# Side-chain changes in a minibinder against a Myxococcota phospholipid-binding protein

A loop tyrosine, contacted by all three helices of the starting binder, is the most distinctive residue of this site on a phospholipid-binding protein from Myxococcota. The surrounding surface is mostly loops, with a phenylalanine contributed by a strand. All structures and binding outcomes described here come from computation, and none has been measured.

Target sequence: MLTLGIVALGGCTKPPLAPRLAAGVGQAASITVTSPAFGGGKAIPIDNTCDGKDLFPELVISSPPDGTKSLLVIVEDPDTSSGTFTHMVAFGLSPELRKIPGGETLAGAGDDARYGLNDYQSVRYAGPCPPHGEMHRYQFRVIALDTMPKIAEGAPRARVDEAIDGHILGEGVLTGTFGH

Starting binder, 64 residues: MTALQEYLVTYFGRKFNKKYKKLNKKQKKEFDKKLKELVEKYSENFTFEELEEEVEKAIDELLK

Here is the predicted structure of the unmutated complex.
Amino acid sequence: MLTLGIVALGGCTKPPLAPRLAAGVGQAASITVTSPAFGGGKAIPIDNTCDGKDLFPELVISSPPDGTKSLLVIVEDPDTSSGTFTHMVAFGLSPELRKIPGGETLAGAGDDARYGLNDYQSVRYAGPCPPHGEMHRYQFRVIALDTMPKIAEGAPRARVDEAIDGHILGEGVLTGTFGH
Amino acid sequence: MTALQEYLVTYFGRKFNKKYKKLNKKQKKEFDKKLKELVEKYSENFTFEELEEEVEKAIDELLK
């Protein structure tokens, strides 16, 4: 029996298969994510984008799995030329939420809710803003965690990913589109 | 320009579009040049919030 390839070992394994956190570890439960602002696969309203007020849209979710201690929200654009672009990271949201509030801040999302760092290097939601002439998909992902992450406001995405690894109980995504 | 810098130029161009539309053709060219300059200095000179303030200041000066 011949082995002809490079064998990746343990912590050096090369093909990580968890791009976008949607590929949860083990069997993550499904969470339904909707919004009164737009339907799945539909255009995101201008006021939720850089062309308008740049406000996070309200999300509505199904009940997260039993044992959920916090919610995480990530907004991503997978369609950029340099890979996936993170528009928002928010962690420490109340597990009791079924409506994740929209707006400029995390008001109403729980006393422990904080932003991480987005790829504009800002600690906030920054709405869809693709290059002129391009239409991109935007994924509003909600993740249920079995822990309250011990990470600081403004933490970079890699630190957030590290903190939640192995803690994902469920997830769901709402996808919209936007182009100028 | 890096990919991030291009996205920042797009972001701030769109964020201040209402003010941008009030500029004449010459002022638009001046703002476009200034925005590119500010974004190119960003990682060396500004936080994101400071960059946003400088961009808004630049367009407000042109509107005077």
């Amino acid at each position: 029996m011949l082995t002809l390839g490079i064998v990746a070992l343990g912590g050096c394994t090369k093909p990580p298969l968890a791009p976008r956190l949607a590929a949860g570890v083990g069997q993550a439960a499904s969470i339904t994510v909707t919004s009164p602002a737009f339907g799945g696969g539909k255009a995101i309203p201008i006021d939720n984008t850089c062309d308008g007020k740049d406000l996070f849209p309200e999300l509505v979710i199904s009940s997260p799995p039993d044992g959920t201690k916090s919610l995480l929200v990530i907004v991503e654009d997978p369609d950029t030329s340099s890979g996936t672009f993170t528009h928002m990271v928010a962690f420490g949201l109340s597990p009791e939420l079924r409506k994740i509030p929209g707006g400029e801040t995390l008001a109403g999302a729980g006393d422990d809710a904080r932003y991480g760092l987005n790829d504009y290097q800002s600690v906030r939601y920054a709405g869809p803003c693709p290059p002129h002439g391009e239409m991109h998909r935007y994924q509003f992902r909600v993740i249920a965690l079995d822990t309250m992450p011990k990470i600081a406001e403004g933490a970079p995405r890699a630190r957030v990913d590290e903190a939640i690894d192995g803690h994902i109980l469920g997830e769901g995504v709402l996808t919209g589109t936007f182009g100028h | 320009m890096t990919a991030l810098q291009e996205y920042l130029v797009t972001y701030f161009g769109r964020k201040f579009n209402k003010k941008y539309k009030k500029l004449n053709k010459k002022q638009k060219k001046e703002f476009d040049k200034k925005l590119k300059e500010l974004v190119e200095k960003y990682s060396e000179n500004f936080t994101f919030e400071e960059l946003e303030e400088e961009v808004e200041k630049a367009i407000d000066e042109l509107l005077k």

In the starting model, binder helix 1 runs across the site and presents Y7, L8, Y11 and R14. Binder L8 and Y11, together with Y42 from helix 2 and F48 from helix 3, meet the target tyrosine, Y120. Each variant is made from the current lead, initially the starting binder, and compared with it. Changed positions always refer to the binder.

## 1. T to V at position 10

Binder T10, in helix 1, only grazes target C129, P130, P131 and H180. The change is a probable wash for binding, and the lead is retained. Valine rests against target P131, and binder L4 gains contact with target Q121. Replacing a hydroxyl with a methyl preserves size and branching, which may matter little at the interface edge.

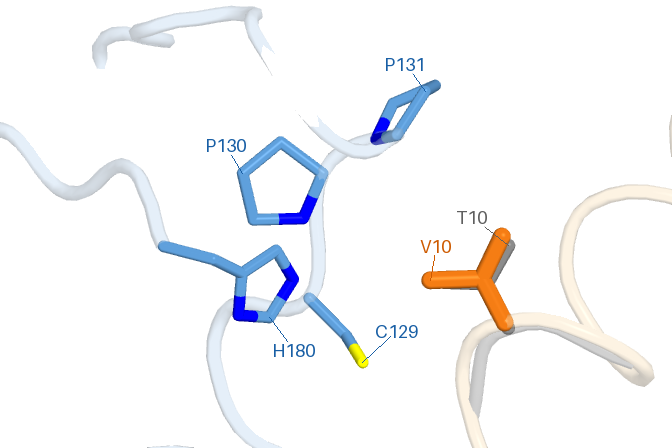
T to V at position 10 near target C129, P130, P131 and H180, with the old side chain gray, the new one orange and target residues blue. Dashes in these pictures mark polar contacts in a single prediction; the text counts only contacts that most of the models share.

## 2. L to I at position 4

Binder L4, near the start of helix 1, lightly contacts target D119 and Y120. The prediction counts this change as a loss for binding, and it is dropped. The variant cannot be placed reliably on the target. Isoleucine branches closer to the backbone and may suit the helix less well, but such marginal contacts do not explain the result.

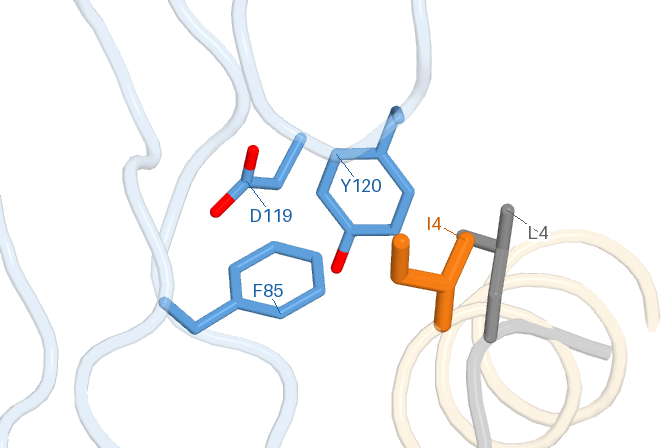
L to I at position 4, with target F85, D119 and Y120.

## 3. Y to F at position 11

Binder Y11, in helix 1, lies against target C50, D54, Y120, A126 and C129 and hydrogen bonds to D54. For this variant, the predicted strength of binding shrinks, so the lead stands. No dependable binding arrangement emerges. Phenylalanine lacks only the hydroxyl, which suggests that the target's D54 carboxylate needs a polar partner.

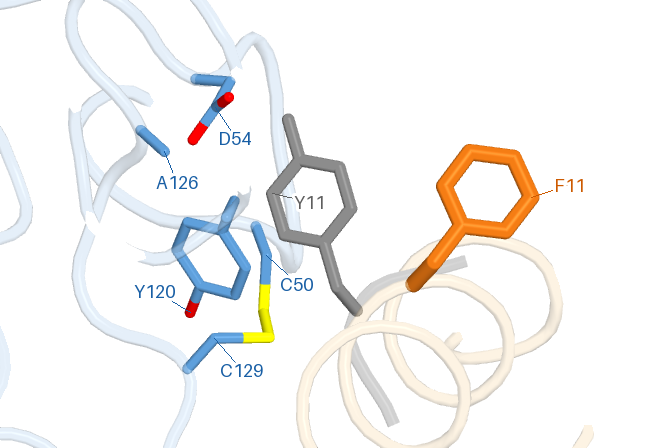
Y to F at position 11, with target C50, D54, Y120, A126 and C129.

## 4. Y to F at position 7 and F to I at position 48

Binder Y7 contacts target T80, F85 and P131, while binder F48 covers target Y120, S122 and R124. With both changes, computed binding is lower, and neither is kept. The placement of the binder becomes uncertain. Losing the hydroxyl at position 7, the ring at position 48, or both could be responsible.

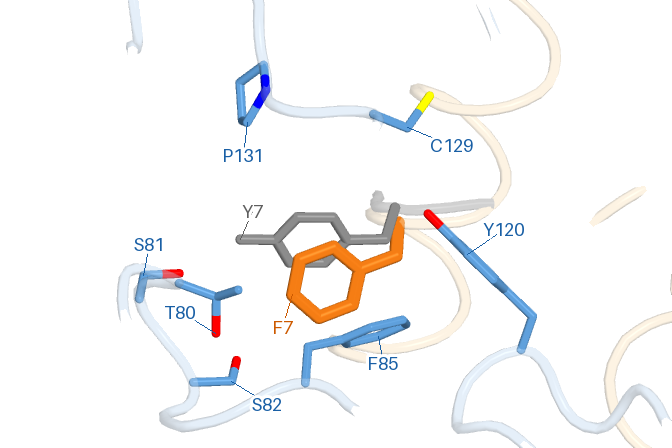
Y to F at position 7, with target residues including T80, S81, S82, F85 and P131.

## 5. F to A at position 48 and E to I at position 49

In helix 3, binder F48 rests on target Y120, S122 and R124, and its neighbor E49 brushes S122. After these changes, the binder is expected to show a large loss in affinity relative to the current lead, which is retained. The model settles on no reliable complex. Alanine removes a broad aromatic surface, a plausible cause, although the simultaneous loss of the glutamate may contribute.

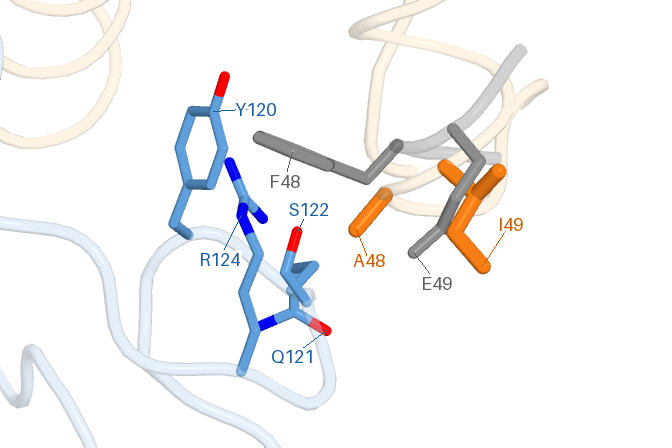
F to A at position 48 and E to I at position 49, with target Y120, Q121, S122 and R124.

## 6. Y to R at position 11

Binder Y11 sits among target C50, Y120, A126 and C129, with a hydrogen bond to target D54. With arginine here, the binder is predicted to bind the target more readily, and the variant becomes the current lead.

R11 forms a salt bridge with target D54 and hydrogen bonds to Y120 and the G127 backbone, while still lying against Y120, A126 and C129. Elsewhere, binder L4 settles against target Y120, binder Y7 hydrogen bonds to the target S81 backbone, and binder K15 is no longer close to the like charge of target R124. Arginine probably suits this spot because its long stem preserves packing while its charged tip pairs with the aspartate.

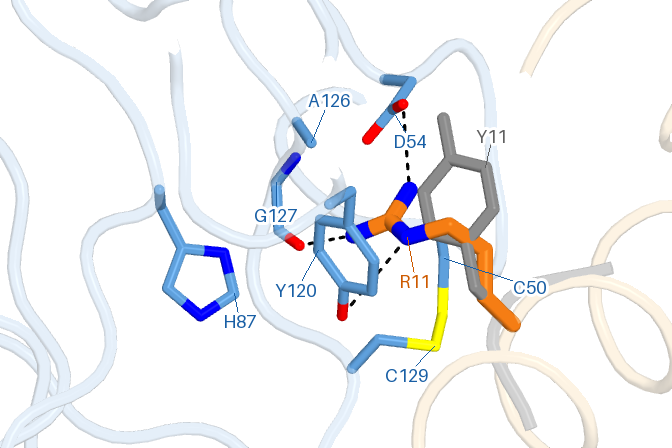
Y to R at position 11, with target residues including D54, Y120, A126, G127 and C129.

## 7. L to I at position 4 and F to K at position 48

In the current lead, binder L4 contacts target F85 and Y120, and binder F48 contacts target Y120, S122 and R124. The pair is a probable severe impairment to binding and is discarded. No trustworthy arrangement is found. Lysine would replace a ring with a positive charge near target R124, but the isoleucine was already unfavorable alone, so the loss cannot be assigned to lysine only.

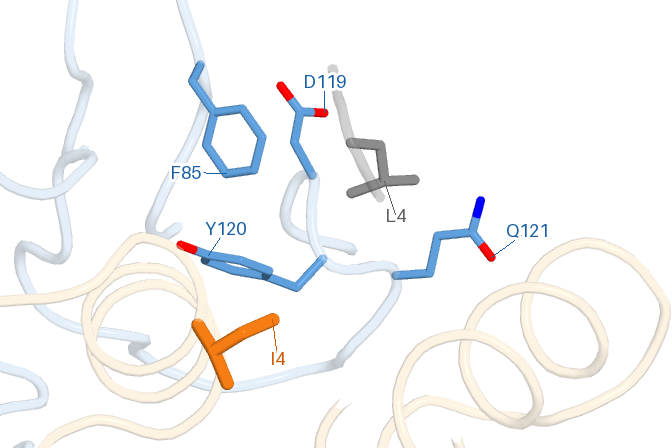
L to I at position 4, with target F85, D119, Y120 and Q121.

## 8. Y to H at position 7

Binder Y7 lies against target T80, F85 and P131 and hydrogen bonds to the S81 backbone. The model rates this change a winner for binding, and it joins R11 in the current lead.

H7 keeps contact with target T80 and F85, exchanges P131 for Y120, and hydrogen bonds to S82. Binder R14 also gains a hydrogen bond to the target P130 backbone. The smaller ring appears to retain a flat face for packing while placing a polar nitrogen within reach of the serine.

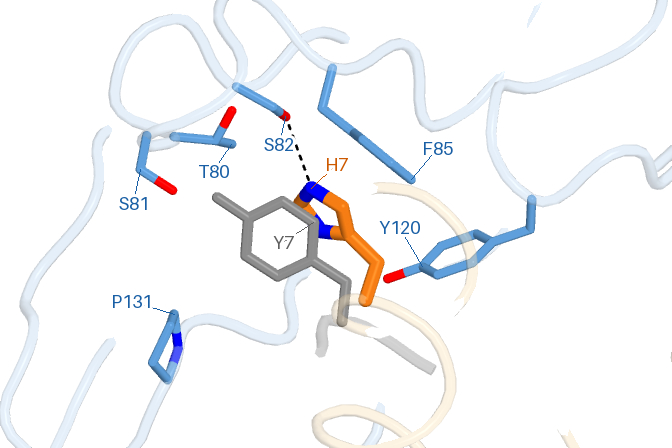
Y to H at position 7, with target T80, S81, S82, F85, Y120 and P131.

## 9. H to N at position 7 and T to N at position 10

Binder H7 contacts target T80, F85 and Y120 and hydrogen bonds to S82, while binder T10 now rests on target P131. For this variant, the modelled strength of binding falls, and the lead is unchanged.

N7 retains only the F85 contact. N10 hydrogen bonds to the target C129 backbone, and binder L4 reaches target Q121. These additions apparently fail to offset the lost contacts, though this variant alone cannot separate the two changes.

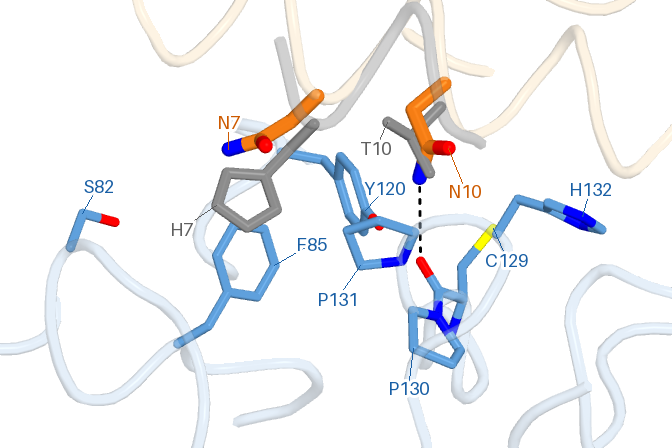
H to N at position 7 and T to N at position 10, with target residues including S82, F85, Y120, C129 and P131.

## 10. R to G at position 11

Binder R11 pairs with target D54, hydrogen bonds to Y120 and the G127 backbone, and lies along C50, Y120, A126 and C129. With glycine, predicted binding is far lower, and arginine stays. The variant has no well-defined position on the target. Glycine removes the side chain behind all these interactions and may also destabilize helix 1.

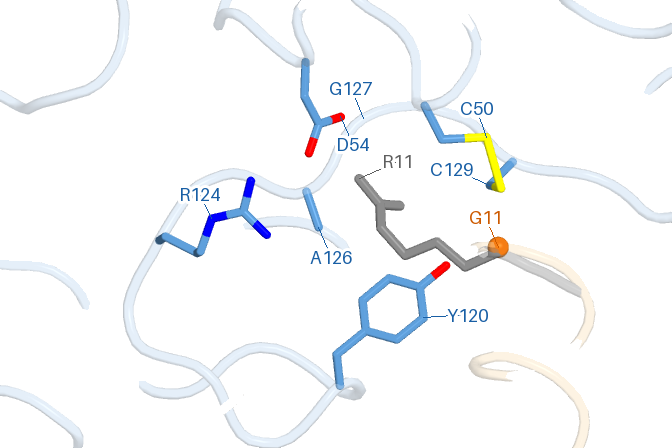
R to G at position 11, with target residues including C50, D54, Y120, G127 and C129.

## 11. R to T at position 11

Binder R11 again starts from its salt bridge to target D54 and its contacts with C50, Y120, A126, G127 and C129. After the change, the binder is expected to show a large loss in affinity, and the variant is set aside. Its docking is unresolved. Threonine can donate a hydrogen bond but is probably too short to reach the aspartate or fill the space.

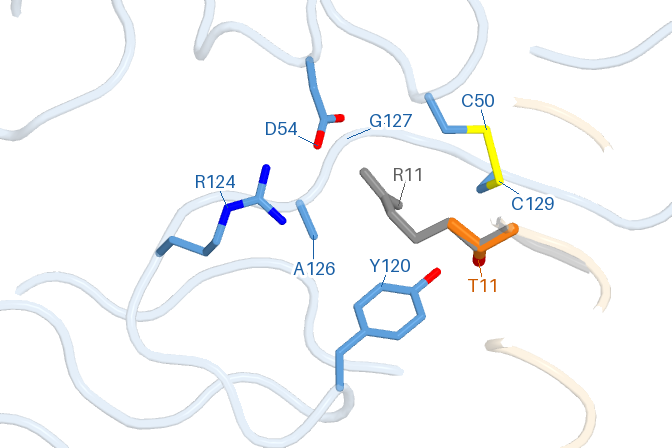
R to T at position 11, with target residues including D54, Y120, R124, A126 and G127.

## 12. H to N at position 7

Binder H7 touches target T80, F85 and Y120 and hydrogen bonds to S82. With asparagine as the only change, the binder is predicted to bind much less readily, so histidine is kept.

The binder shifts on the target. N7 contacts F85 and Y120 and hydrogen bonds to Y120, leaving T80 and S82. Binder T10 gains target H180, but binder R11 loses target A126, and binder R14 loses target C129 and its bond to the P130 backbone. An amide seems unable to seat helix 1 as the ring does. The milder loss in variant 9 suggests that N10 partly compensated there.

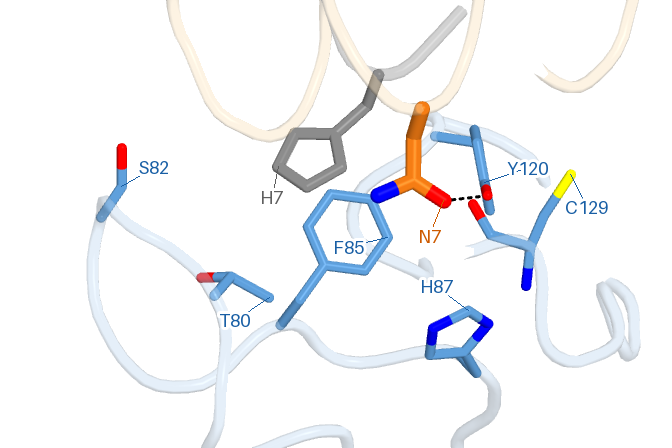
H to N at position 7, with target residues including T80, S82, F85 and Y120.

## 13. R to H at position 11

Binder R11 links target D54, Y120 and the G127 backbone while contacting C50, A126 and C129. The change is a probable major impairment to binding and is not adopted.

The binder moves, and H11 touches only target Y120 and C129. Binder K15 takes over the salt bridge to target D54, and binder L4 meets target Q121. Histidine is shorter than arginine or tyrosine and mostly neutral, and a charge supplied from another position apparently cannot replace the lost interactions.

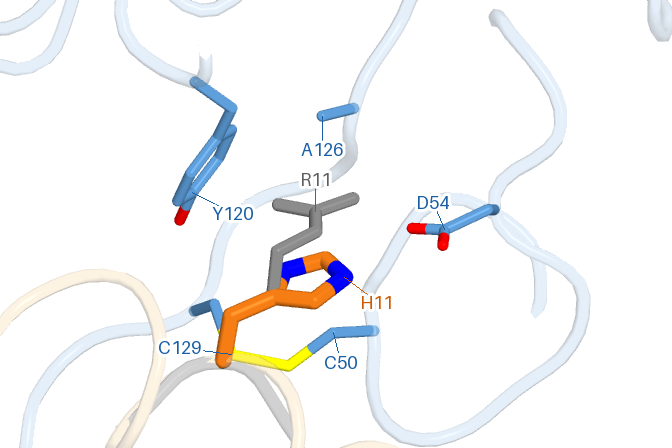
R to H at position 11, with target C50, D54, Y120, A126 and C129.

## 14. L to F at position 4 and F to G at position 48

Binder L4 rests on target Y120, and binder F48 on target Y120 and S122. The prediction marks this pair as a heavy loss for binding, and the lead is retained.

In a shifted arrangement, F4 contacts target F85 and D119, and G48 makes a backbone-to-backbone hydrogen bond with target Q121. Binder H7 gains target P131 but loses its bond to S82. Binder R11 and R14 lose their bonds to target Y120 and the P130 backbone, respectively. Both changed positions leave Y120, which may loosen the fit, but their separate effects are unknown.

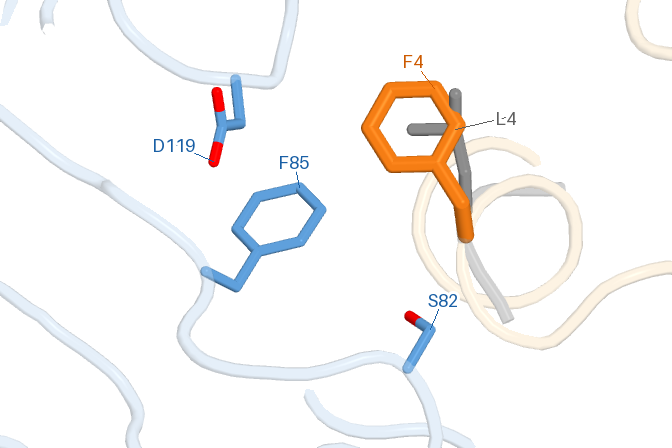
L to F at position 4, with target S82, F85 and D119.

## 15. R to H at position 14 and K to R at position 15

Binder R14 contacts target C50, C129, P130 and H180, forms a salt bridge with D51, and hydrogen bonds to H180 and the P130 backbone. Binder K15 only skims target C50 and G52. For this variant, the predicted strength of binding grows, and both changes enter the current lead.

H14 lies against target C129, H132 and H180, keeping the H180 hydrogen bond but giving up the D51 salt bridge. R15 contacts target C50 and hydrogen bonds to the backbones of C50 and G52. Binder R11 loses its hydrogen bond to target Y120. A compact ring may suit the target's histidines while arginine engages the neighboring loop, but neither change can be credited alone.

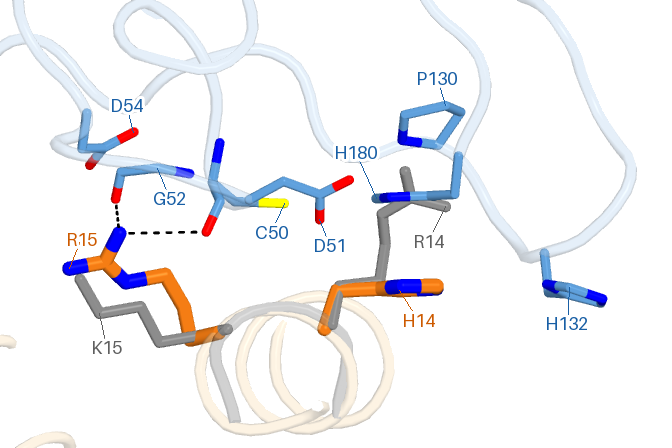
R to H at position 14 and K to R at position 15, with target residues including C50, D51, G52, H132 and H180.

## 16. N to Q at position 45

Binder N45, in helix 2, has no persistent contact with the target. With glutamine, computed binding is steady, and the lead is unchanged. Q45 likewise makes no lasting contact, so lengthening the amide side chain probably leaves the interface undisturbed.

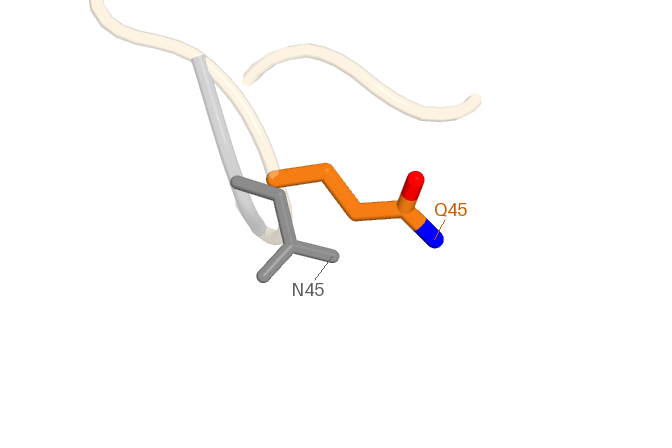
N to Q at position 45, with no target residue close enough to be drawn.

## 17. T to V at position 10

In the current lead, binder T10 lightly touches target C129, P130 and P131. After the change, the binder is expected to show parity in affinity with the lead, and threonine stays. Valine makes the same faint contacts. A salt bridge appears between binder E49 and target R124 without evident benefit. As in variant 1, the hydroxyl seems dispensable.

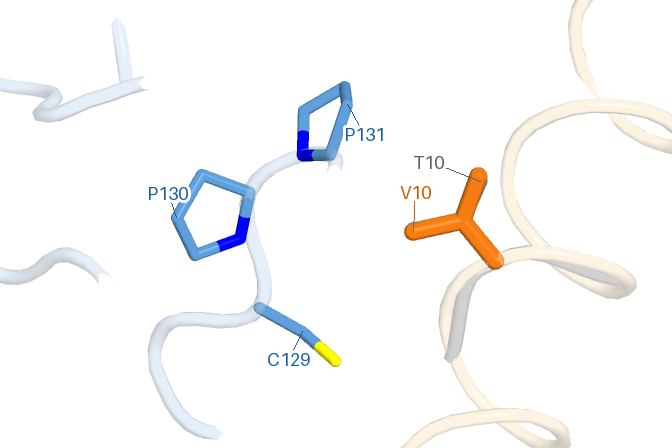
T to V at position 10, with target C129, P130 and P131.

## 18. G to R at position 13

Binder G13 lies in helix 1 but makes no sustained target contact. With arginine, the binder is predicted to bind about as before, and the change is not carried forward. R13 finds no regular partner either, probably because this position points away from the site.

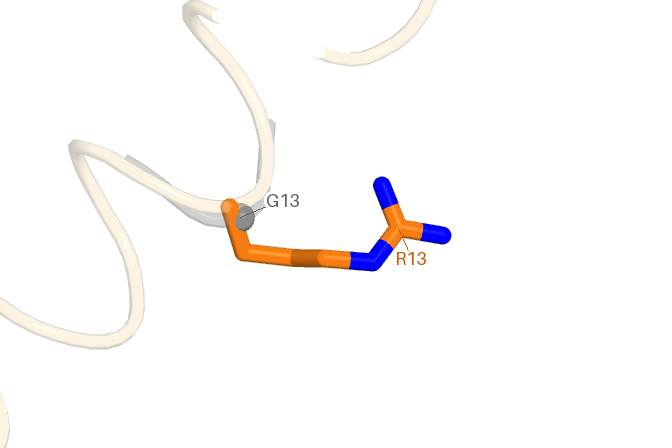
G to R at position 13, with no target residue near enough to be shown.

## The final design and what the target favors

The best design overall is variant 15, which carries Y to H at position 7, Y to R at position 11, R to H at position 14 and K to R at position 15. Its predicted binding is far better than that of the starting binder, and its interface is modelled with confidence.

Final binder: MTALQEHLVTRFGHRFNKKYKKLNKKQKKEFDKKLKELVEKYSENFTFEELEEEVEKAIDELLK

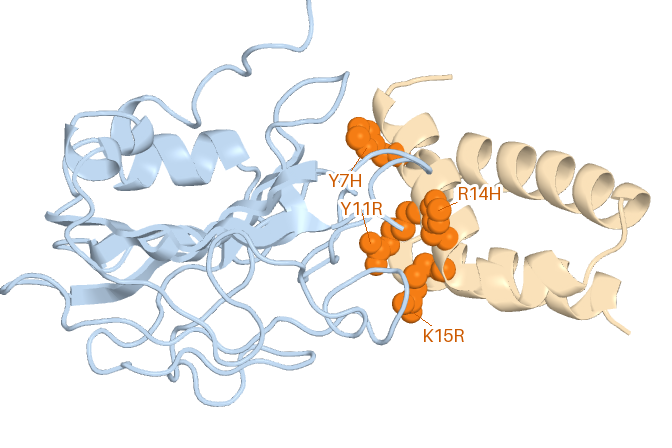
The whole final complex, with the target pale blue, the binder pale orange and side chains that differ from the start as orange spheres.

The predictions favor an interface carried mainly by one face of binder helix 1. Position 11 calls for a long side chain with a polar tip that reaches target D54. Arginine does best, despite the nearby positive charge of target R124, and also bonds to the target G127 backbone. At position 7, histidine is preferred, offering a ring to target T80 and F85 and a hydrogen bond to S82. H14 and R15 are favored as a pair, the first beside target C129, H132 and H180 and the second bonding to the target C50 and G52 backbones.

Around target Y120, the models retain binder L4, L8 and F48 for packing, with binder Y42 hydrogen bonding to the target Y120 and Q121 backbones. L8 and Y42 are untested. Every variant replacing F48 fares worse, although each carries a second change. Positions 10, 13 and 45 tolerate valine, arginine and glutamine, respectively, without predicted gain.

The predictions argue against phenylalanine, histidine, threonine or glycine at position 11, asparagine at position 7, isoleucine at position 4 and, less certainly, removal of the aromatic ring at position 48.